Design review of a nanobody against [ribosomal protein bS18]-alanine N-acetyltransferase

Target sequence: MTRRDLARVAAIERAAFDRDAWPLQAFKDLLAAFAQAKPARGALWVAEDPGTGDILGYAGVEVSALLGEMDIVNIAVAAEHRRRGVGRLFIDRIVRLCRRRGVPLLWLRVRASNRGARRFYRQMGFRERGRFQGYYLDPDEPAVIMALEM

Starting nanobody (VHH): QVQLVESGGGVVQTGDSLMLSCTVSGHTPKPYFSGWFRQTPRKQREFVAAIWWWFGSKIYGNSVKGRFTVSRDNAKNMVYLRMNSLKPEDTAVYFCAVLDSFDADLRDPKDYDYWGQGTQVTVSS

This is the structural model for those sequences.
Amino acid sequence: MTRRDLARVAAIERAAFDRDAWPLQAFKDLLAAFAQAKPARGALWVAEDPGTGDILGYAGVEVSALLGEMDIVNIAVAAEHRRRGVGRLFIDRIVRLCRRRGVPLLWLRVRASNRGARRFYRQMGFRERGRFQGYYLDPDEPAVIMALEM
Amino acid sequence: QVQLVESGGGVVQTGDSLMLSCTVSGHTPKPYFSGWFRQTPRKQREFVAAIWWWFGSKIYGNSVKGRFTVSRDNAKNMVYLRMNSLKPEDTAVYFCAVLDSFDADLRDPKDYDYWGQGTQVTVSS
């Protein structure tokens, strides 16, 4: 992911997450932080259509401050490119990174009401670990915490 | 034995800024959230802010949203609360707390497992 991608990534983020969407500045701050850190504290990717150059989706991961664990910061697929295996492509890429770094756990969070995302992650091997009330607002609902064991 | 030590409290003027710090030490294998609560005499502890230790996500109480910022430095085992635009009603003892269990309410002080001793913040008119 580069600075040239940011406007399109922010549009995908708004369409996918609406009330939970990251503003453009958050993506800029994250890119700058990853560029400055030694070793890199995470990674950001886009998936591009090789024929059109369209951005199909994006993904980001961050290494936890306690070494040996990683979290999915964001993952989103453009609505017009859903059901093309892009989400699975990102998960497979992230799992490879986890294995190269010897990371035993990969974490994410999702609104409890987002049954589609929860089913998708379960199919990828994530298991629900618990919930935190008071996490998501507008509306209030729990975050479901999921983890993938390597 | 997890230990939490707050610092940075003091007496300031209305409109000032102040930063509180919390050092988290001891054997806590996986704290999930670090939070800030505050208490005035004769009142229950009020939720101020929390940060997900691993993921960095932040939650704020309604009375401080837009004025206060919670952050952490995992390498230093530190949690911070930056308080801007302070008002006399922000006068309280501020407590750092850690939540180390799933299936908890992030805004309920009864669900937090470890607590600091508190630091006084006083905002003069």

The target is a bacterial [ribosomal protein bS18]-alanine N-acetyltransferase. Strands at the site present an acidic patch (Glu62, Glu69, Asp71), the basic Arg109 and a hydrophobic surface (Trp107, Phe132, Ile145), while loops contribute Leu66, Leu67 and Gln133 to Tyr135. Numbering is sequential along each chain and follows no antibody scheme.

The starting binder sets aromatic side chains from all three CDRs against this site and pairs its CDR3 backbone with target Arg131 and Gln133. Each trial modifies the baseline, meaning the best design so far. All structures and outcomes here are computed predictions, and none has been checked by experiment.

1. Tyrosine in place of Phe55 (CDR2) and tryptophan in place of Asp105 (CDR3) make the binder rank far worse. In the baseline, Phe55 lies against target Asp71 and Trp107, and Asp105 against target Gln133. The variant cannot be placed reliably, so crowding by the added hydroxyl or the bulky indole is only a possibility.

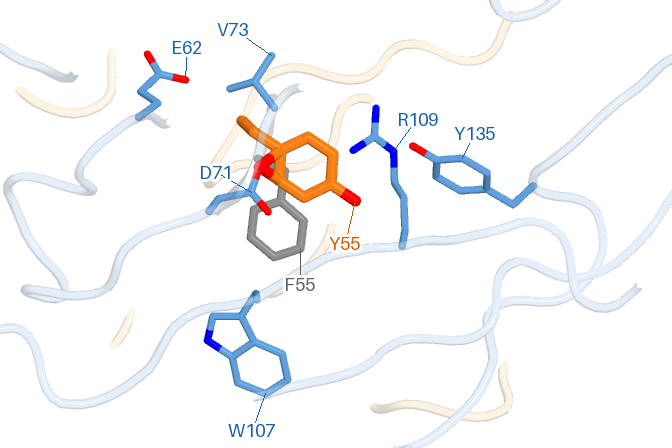
Tyrosine in place of binder Phe55 near target Asp71 and Trp107, with the old side chain gray, the new one orange and target residues blue. Here and below, any dashes link polar atoms that lie close in one sampled model; the text counts only contacts that most of the models share.

2. With leucine in place of Ile59 (CDR2) and asparagine in place of Asp105, the binder is predicted to bind better. The new side chains keep their respective target partners, Tyr135 and Gln133, and binder Lys30 gains contact with target Leu67. A reshaped aliphatic group or the removal of a charge may help, but their effects cannot be separated. Both replacements enter the baseline.

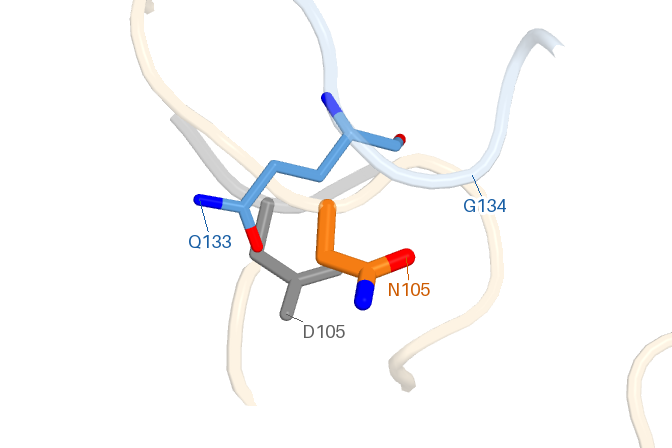
Asparagine in place of binder Asp105, with target Gln133 and Gly134.

3. CDR3 takes phenylalanine in place of Leu106 and lysine in place of Arg107, and predicted affinity is much lower. Baseline Leu106 nestles against target Phe132 and Tyr135, while Arg107 hydrogen-bonds to the backbone of target Gly134. No dependable complex emerges. The ring may be too large, or lysine may fail to reproduce arginine's hydrogen bonding.

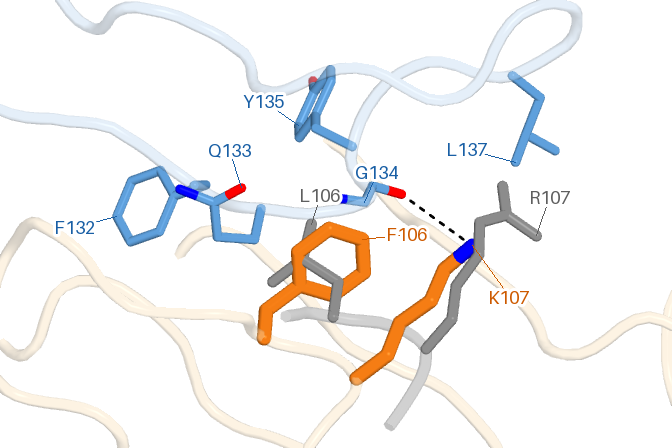
Phenylalanine and lysine in place of binder Leu106 and Arg107, with target Phe132, Gly134 and Tyr135.

4. This trial puts methionine in place of Phe33 (CDR1) and, in CDR3, leucine in place of Ser101, glutamine in place of Asn105 and serine in place of Leu106. Predicted binding is greatly reduced. Binder Phe33 and Leu106 both cover target Phe132 and Tyr135 in the baseline, whereas Ser101 only grazes that surface. Losing this hydrophobic cover is a plausible cause, though the variant's position is uncertain.

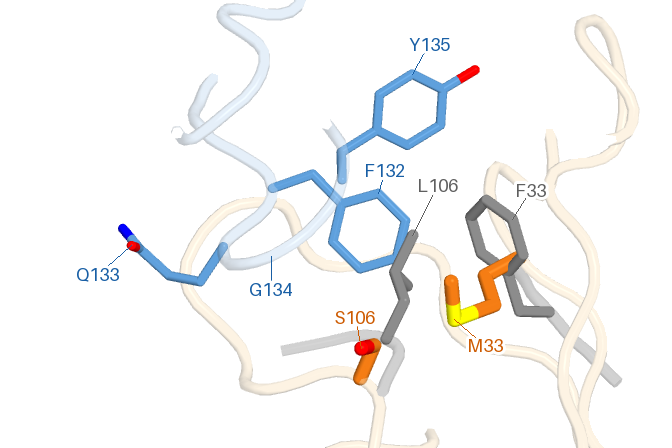
Serine and methionine in place of binder Leu106 and Phe33, with target Phe132 and Tyr135.

5. A CDR3 with tyrosine in place of both Ser101 and Phe102, valine in place of Ala104 and isoleucine in place of Arg107 ranks far worse. Baseline Phe102 rests on target Gly130, Phe132 and Ile145, a largely nonpolar setting that may disfavor a hydroxyl. Isoleucine also has no side-chain donor to offer target Gly134. Without a trustworthy model of the complex, neither explanation can be singled out.

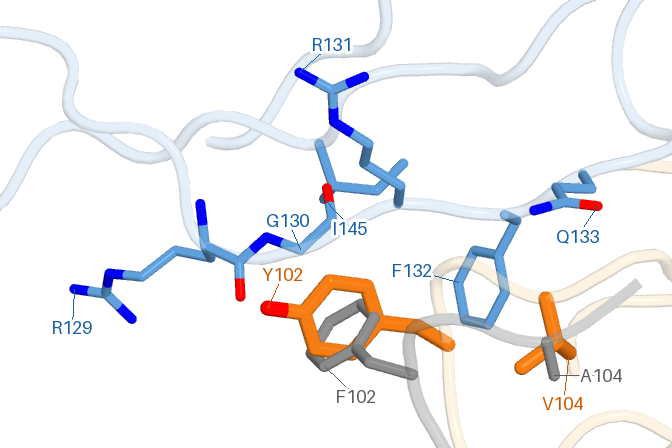
Tyrosine and valine in place of binder Phe102 and Ala104, overlaid on the earlier design's pose beside target Phe132, Gln133 and Ile145.

6. Aspartate in place of Tyr32 (CDR1), alanine in place of Phe33, arginine in place of Phe55 and asparagine in place of Ala104 are together expected to reduce affinity sharply. The binder gives up rings that meet target Phe132, Tyr135 and Trp107. Its new contacts are unresolved, but small or charged residues probably substitute poorly for that aromatic surface.

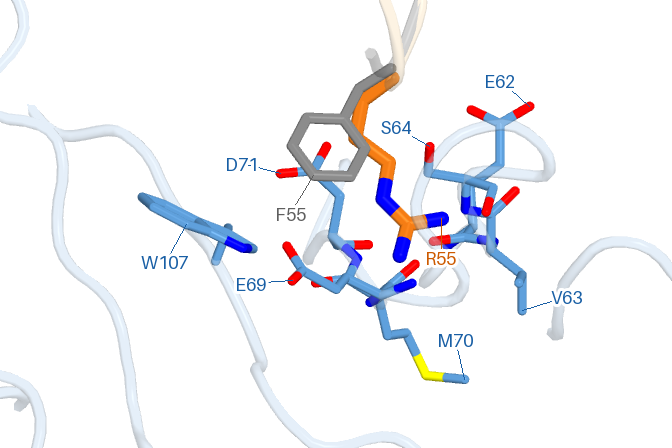
Arginine in place of binder Phe55, overlaid on the earlier design's pose beside target Glu62, Asp71 and Trp107.

7. Given methionine in place of Phe33 and isoleucine in place of Phe55, the binder is predicted to bind far worse. Baseline Phe33 meets target Phe132 and Tyr135, and Phe55 meets target Ser64, Asp71 and Trp107. The variant finds no convincing fit despite staying hydrophobic, which suggests that ring shape matters at one or both positions.

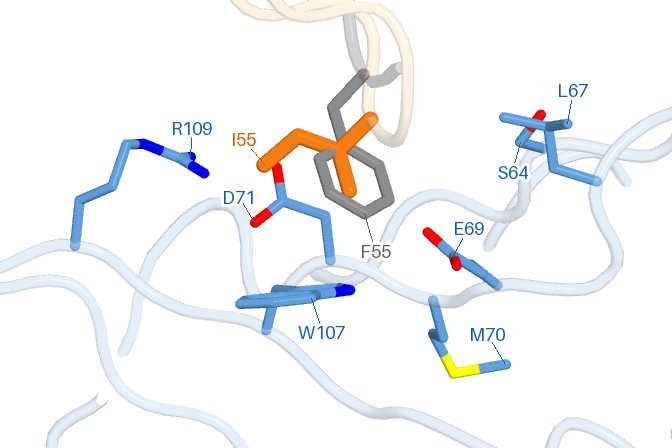
Isoleucine in place of binder Phe55, with target Ser64, Asp71 and Trp107.

8. Phenylalanine in place of Tyr32 and serine in place of Phe102 lower predicted affinity. Binder Phe32 still touches target Phe132. Binder Ser102 makes a backbone hydrogen bond with target Arg131 but loses the ring's contacts with target Gly130, Phe132 and Ile145, the likelier cost. Binder Asp103 also loses its hydrogen bonds to target Arg131, whose backbone now pairs with binder Ala104.

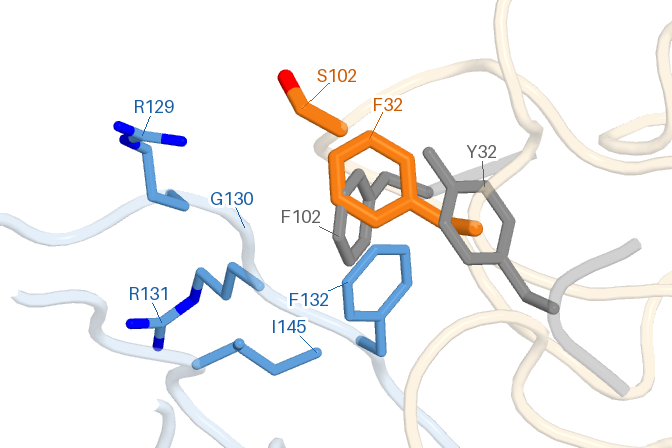
Serine and phenylalanine in place of binder Phe102 and Tyr32, with target Arg131, Phe132 and Ile145.

9. With threonine in place of Ser57 (CDR2) and tyrosine in place of Phe102, the design ranks far worse. Binder Thr57 stays against target Tyr135. Binder Tyr102 keeps target Ile145 but trades Gly130 and Phe132 for Trp107, and binder Trp52 loses contact with target Tyr135 and Ile145. The hydroxyl may displace the ring and disturb its neighbors, although threonine could contribute.

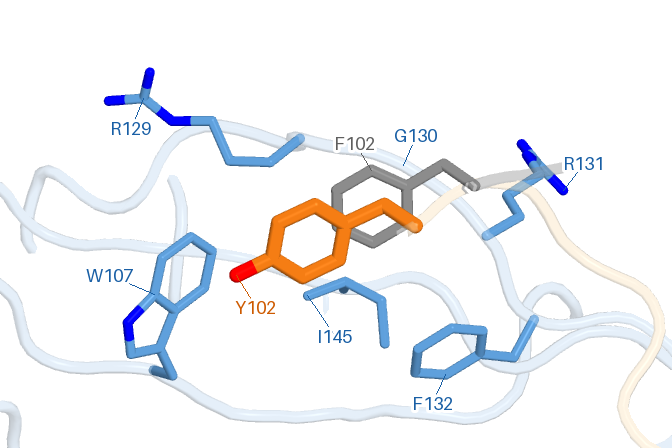
Tyrosine in place of binder Phe102, with target Trp107, Phe132 and Ile145.

10. Arginine in place of Tyr32 and leucine in place of Phe55 leave predicted binding much reduced. The binder's original rings lean on target Phe132 and on the patch around target Trp107, respectively. Lost aromatic packing may again be responsible, but the modelled arrangement is too uncertain to show it.

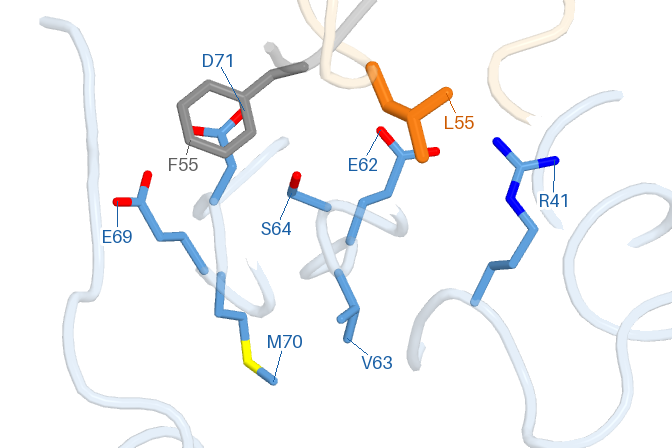
Leucine in place of binder Phe55, with target Ser64, Glu69 and Asp71.

11. The binder receives tyrosine in place of both Phe33 and Trp53 (CDR2), arginine in place of Asn105 and lysine in place of Arg107. Its predicted affinity is far lower. Baseline Trp53 merely brushes target Leu66, so disturbed packing at Phe33 or a lost hydrogen bond to target Gly134 seems a likelier cause. No reliable structure is available to settle the matter.

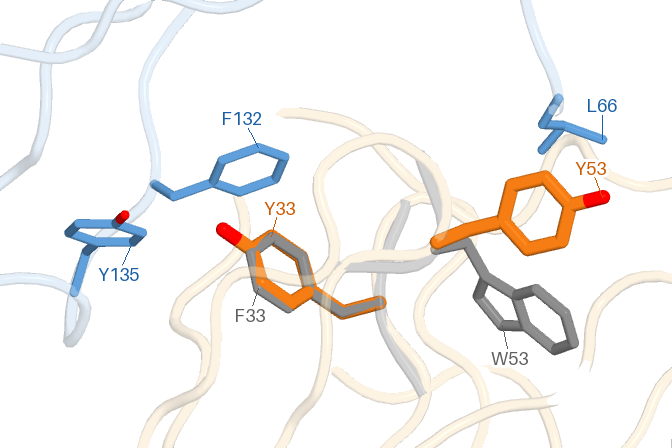
Tyrosines in place of binder Phe33 and Trp53, overlaid on the earlier design's pose beside target Leu66, Phe132 and Tyr135.

12. A design with glutamine in place of Phe33 and isoleucine in place of Phe102 ranks far worse. Both binder rings contact target Phe132 in the baseline, and the variant has no well-defined placement. A polar amide and a branched aliphatic group presumably enclose that residue less well.

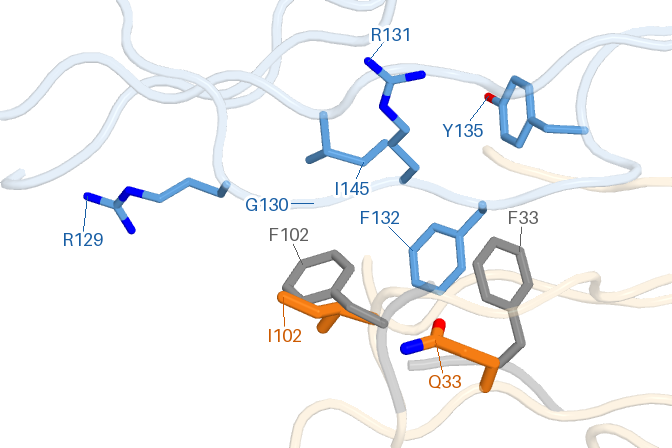
Isoleucine and glutamine in place of binder Phe102 and Phe33, overlaid on the earlier design's pose beside target Phe132, Tyr135 and Ile145.

13. The binder receives isoleucine in place of Pro31 (CDR1), glutamate in place of Trp52 and serine in place of Gly56 (both CDR2), and valine in place of Ala104. Predicted binding is improved. Where Trp52 lies against target Arg109, Phe132, Tyr135 and Ile145, Glu52 forms a salt bridge with that arginine. Unlike glycine, Ser56 hydrogen-bonds to target Glu62, using both backbone and side chain, and neighboring Phe55 gains contact with target Glu62 and Glu69. Val104 keeps the backbone bond to target Gln133 and adds packing against target Phe132. Position 31 has no stable target contact before or after. Better polar pairing and fuller packing may both contribute, but no replacement is tested alone. All four enter the baseline.

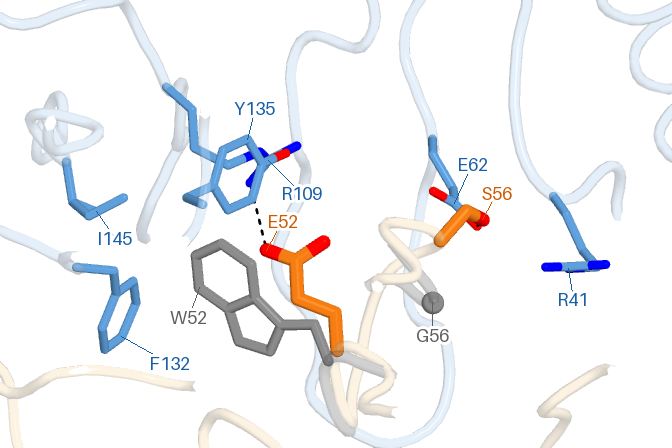
Glutamate and serine in place of binder Trp52 and Gly56, with target Glu62 and Arg109.

14. Leucine in place of Phe33, aspartate in place of Glu52, arginine in place of Phe55 and isoleucine in place of Leu59 are expected to reduce affinity greatly. The binder shifts, although Asp52 keeps the salt bridge to target Arg109. Despite its positive charge, binder Arg55 leaves the acidic patch and makes a backbone hydrogen bond to target Trp22. Binder Ser56 releases target Glu62, Leu33 misses target Tyr135, and Ile59 hardly reaches it. New contacts elsewhere, including those of binder Trp54, apparently do not compensate.

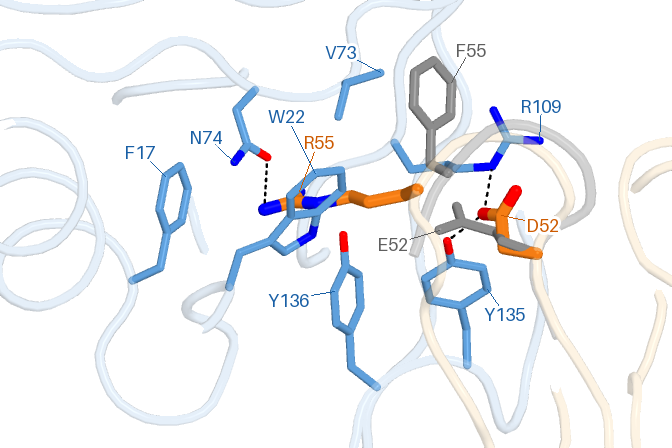
Arginine and aspartate in place of binder Phe55 and Glu52, with the old binder overlaid on the new pose beside target Trp22, Arg109 and Tyr135.

15. With serine in place of Lys30 (CDR1) and isoleucine in place of Leu106, the design is predicted to bind far worse. Binder Ile106 preserves leucine's contacts with target Phe132, Gln133 and Tyr135. Binder Ser30 loses both the salt bridge to target Glu69 and the contact with target Leu67. That loss is the more evident explanation, though a cost from isoleucine's branching remains possible.

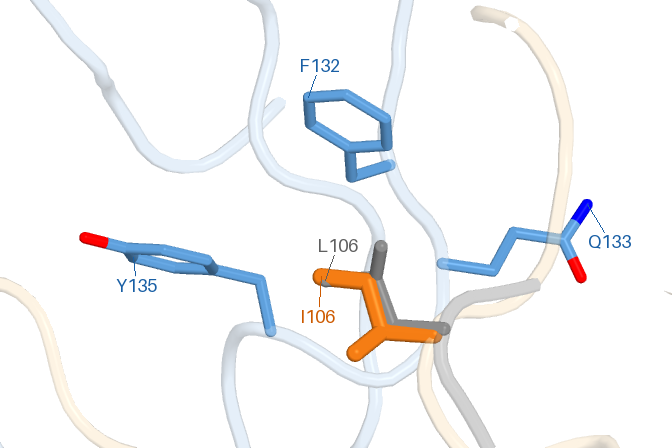
Isoleucine in place of binder Leu106, with target Phe132, Gln133 and Tyr135.

The best design comes from trial 13: QVQLVESGGGVVQTGDSLMLSCTVSGHTPKIYFSGWFRQTPRKQREFVAAIEWWFSSKLYGNSVKGRFTVSRDNAKNMVYLRMNSLKPEDTAVYFCAVLDSFDVNLRDPKDYDYWGQGTQVTVSS

It carries Ile31, Glu52, Ser56, Leu59, Val104 and Asn105, ranks far better than the start, and has a confidently predicted interface.

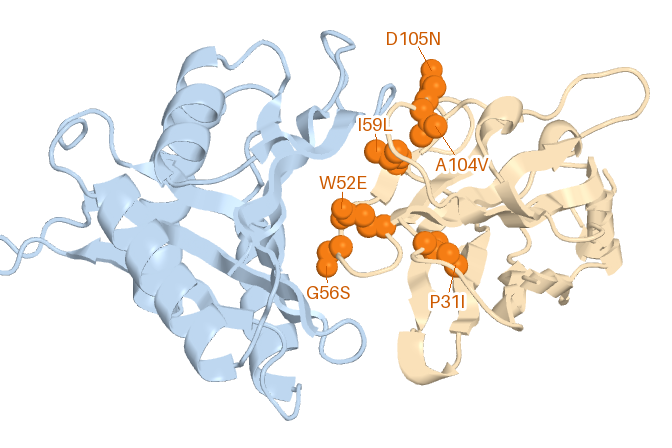
The whole final complex, with the target pale blue, the binder pale orange and side chains that differ from the start as orange spheres.

The predictions favor a binder that surrounds target Phe132 and Tyr135 with aromatic side chains at positions 32, 33 and 102 and aliphatic ones at 59, 104 and 106, while its CDR3 backbone pairs with target Arg131 and Gln133. They also favor phenylalanine at binder position 55, even beside the acidic patch. Around this core, the preferred polar pairings are binder Lys30 with target Glu69, Glu52 with target Arg109, Ser56 with target Glu62, and Arg107 with the backbone of target Gly134.

Every trial that replaces binder Lys30, Tyr32, Phe33, Phe55, Phe102, Leu106 or Arg107 ranks worse, even when the replacement is conservative. Because replacements always come in groups, each position's importance is an inference. On that evidence, the predictions favor leaving the three phenylalanines free of added hydroxyls, avoiding aliphatic or polar substitutes for them, and keeping the long basic side chains at positions 30 and 107.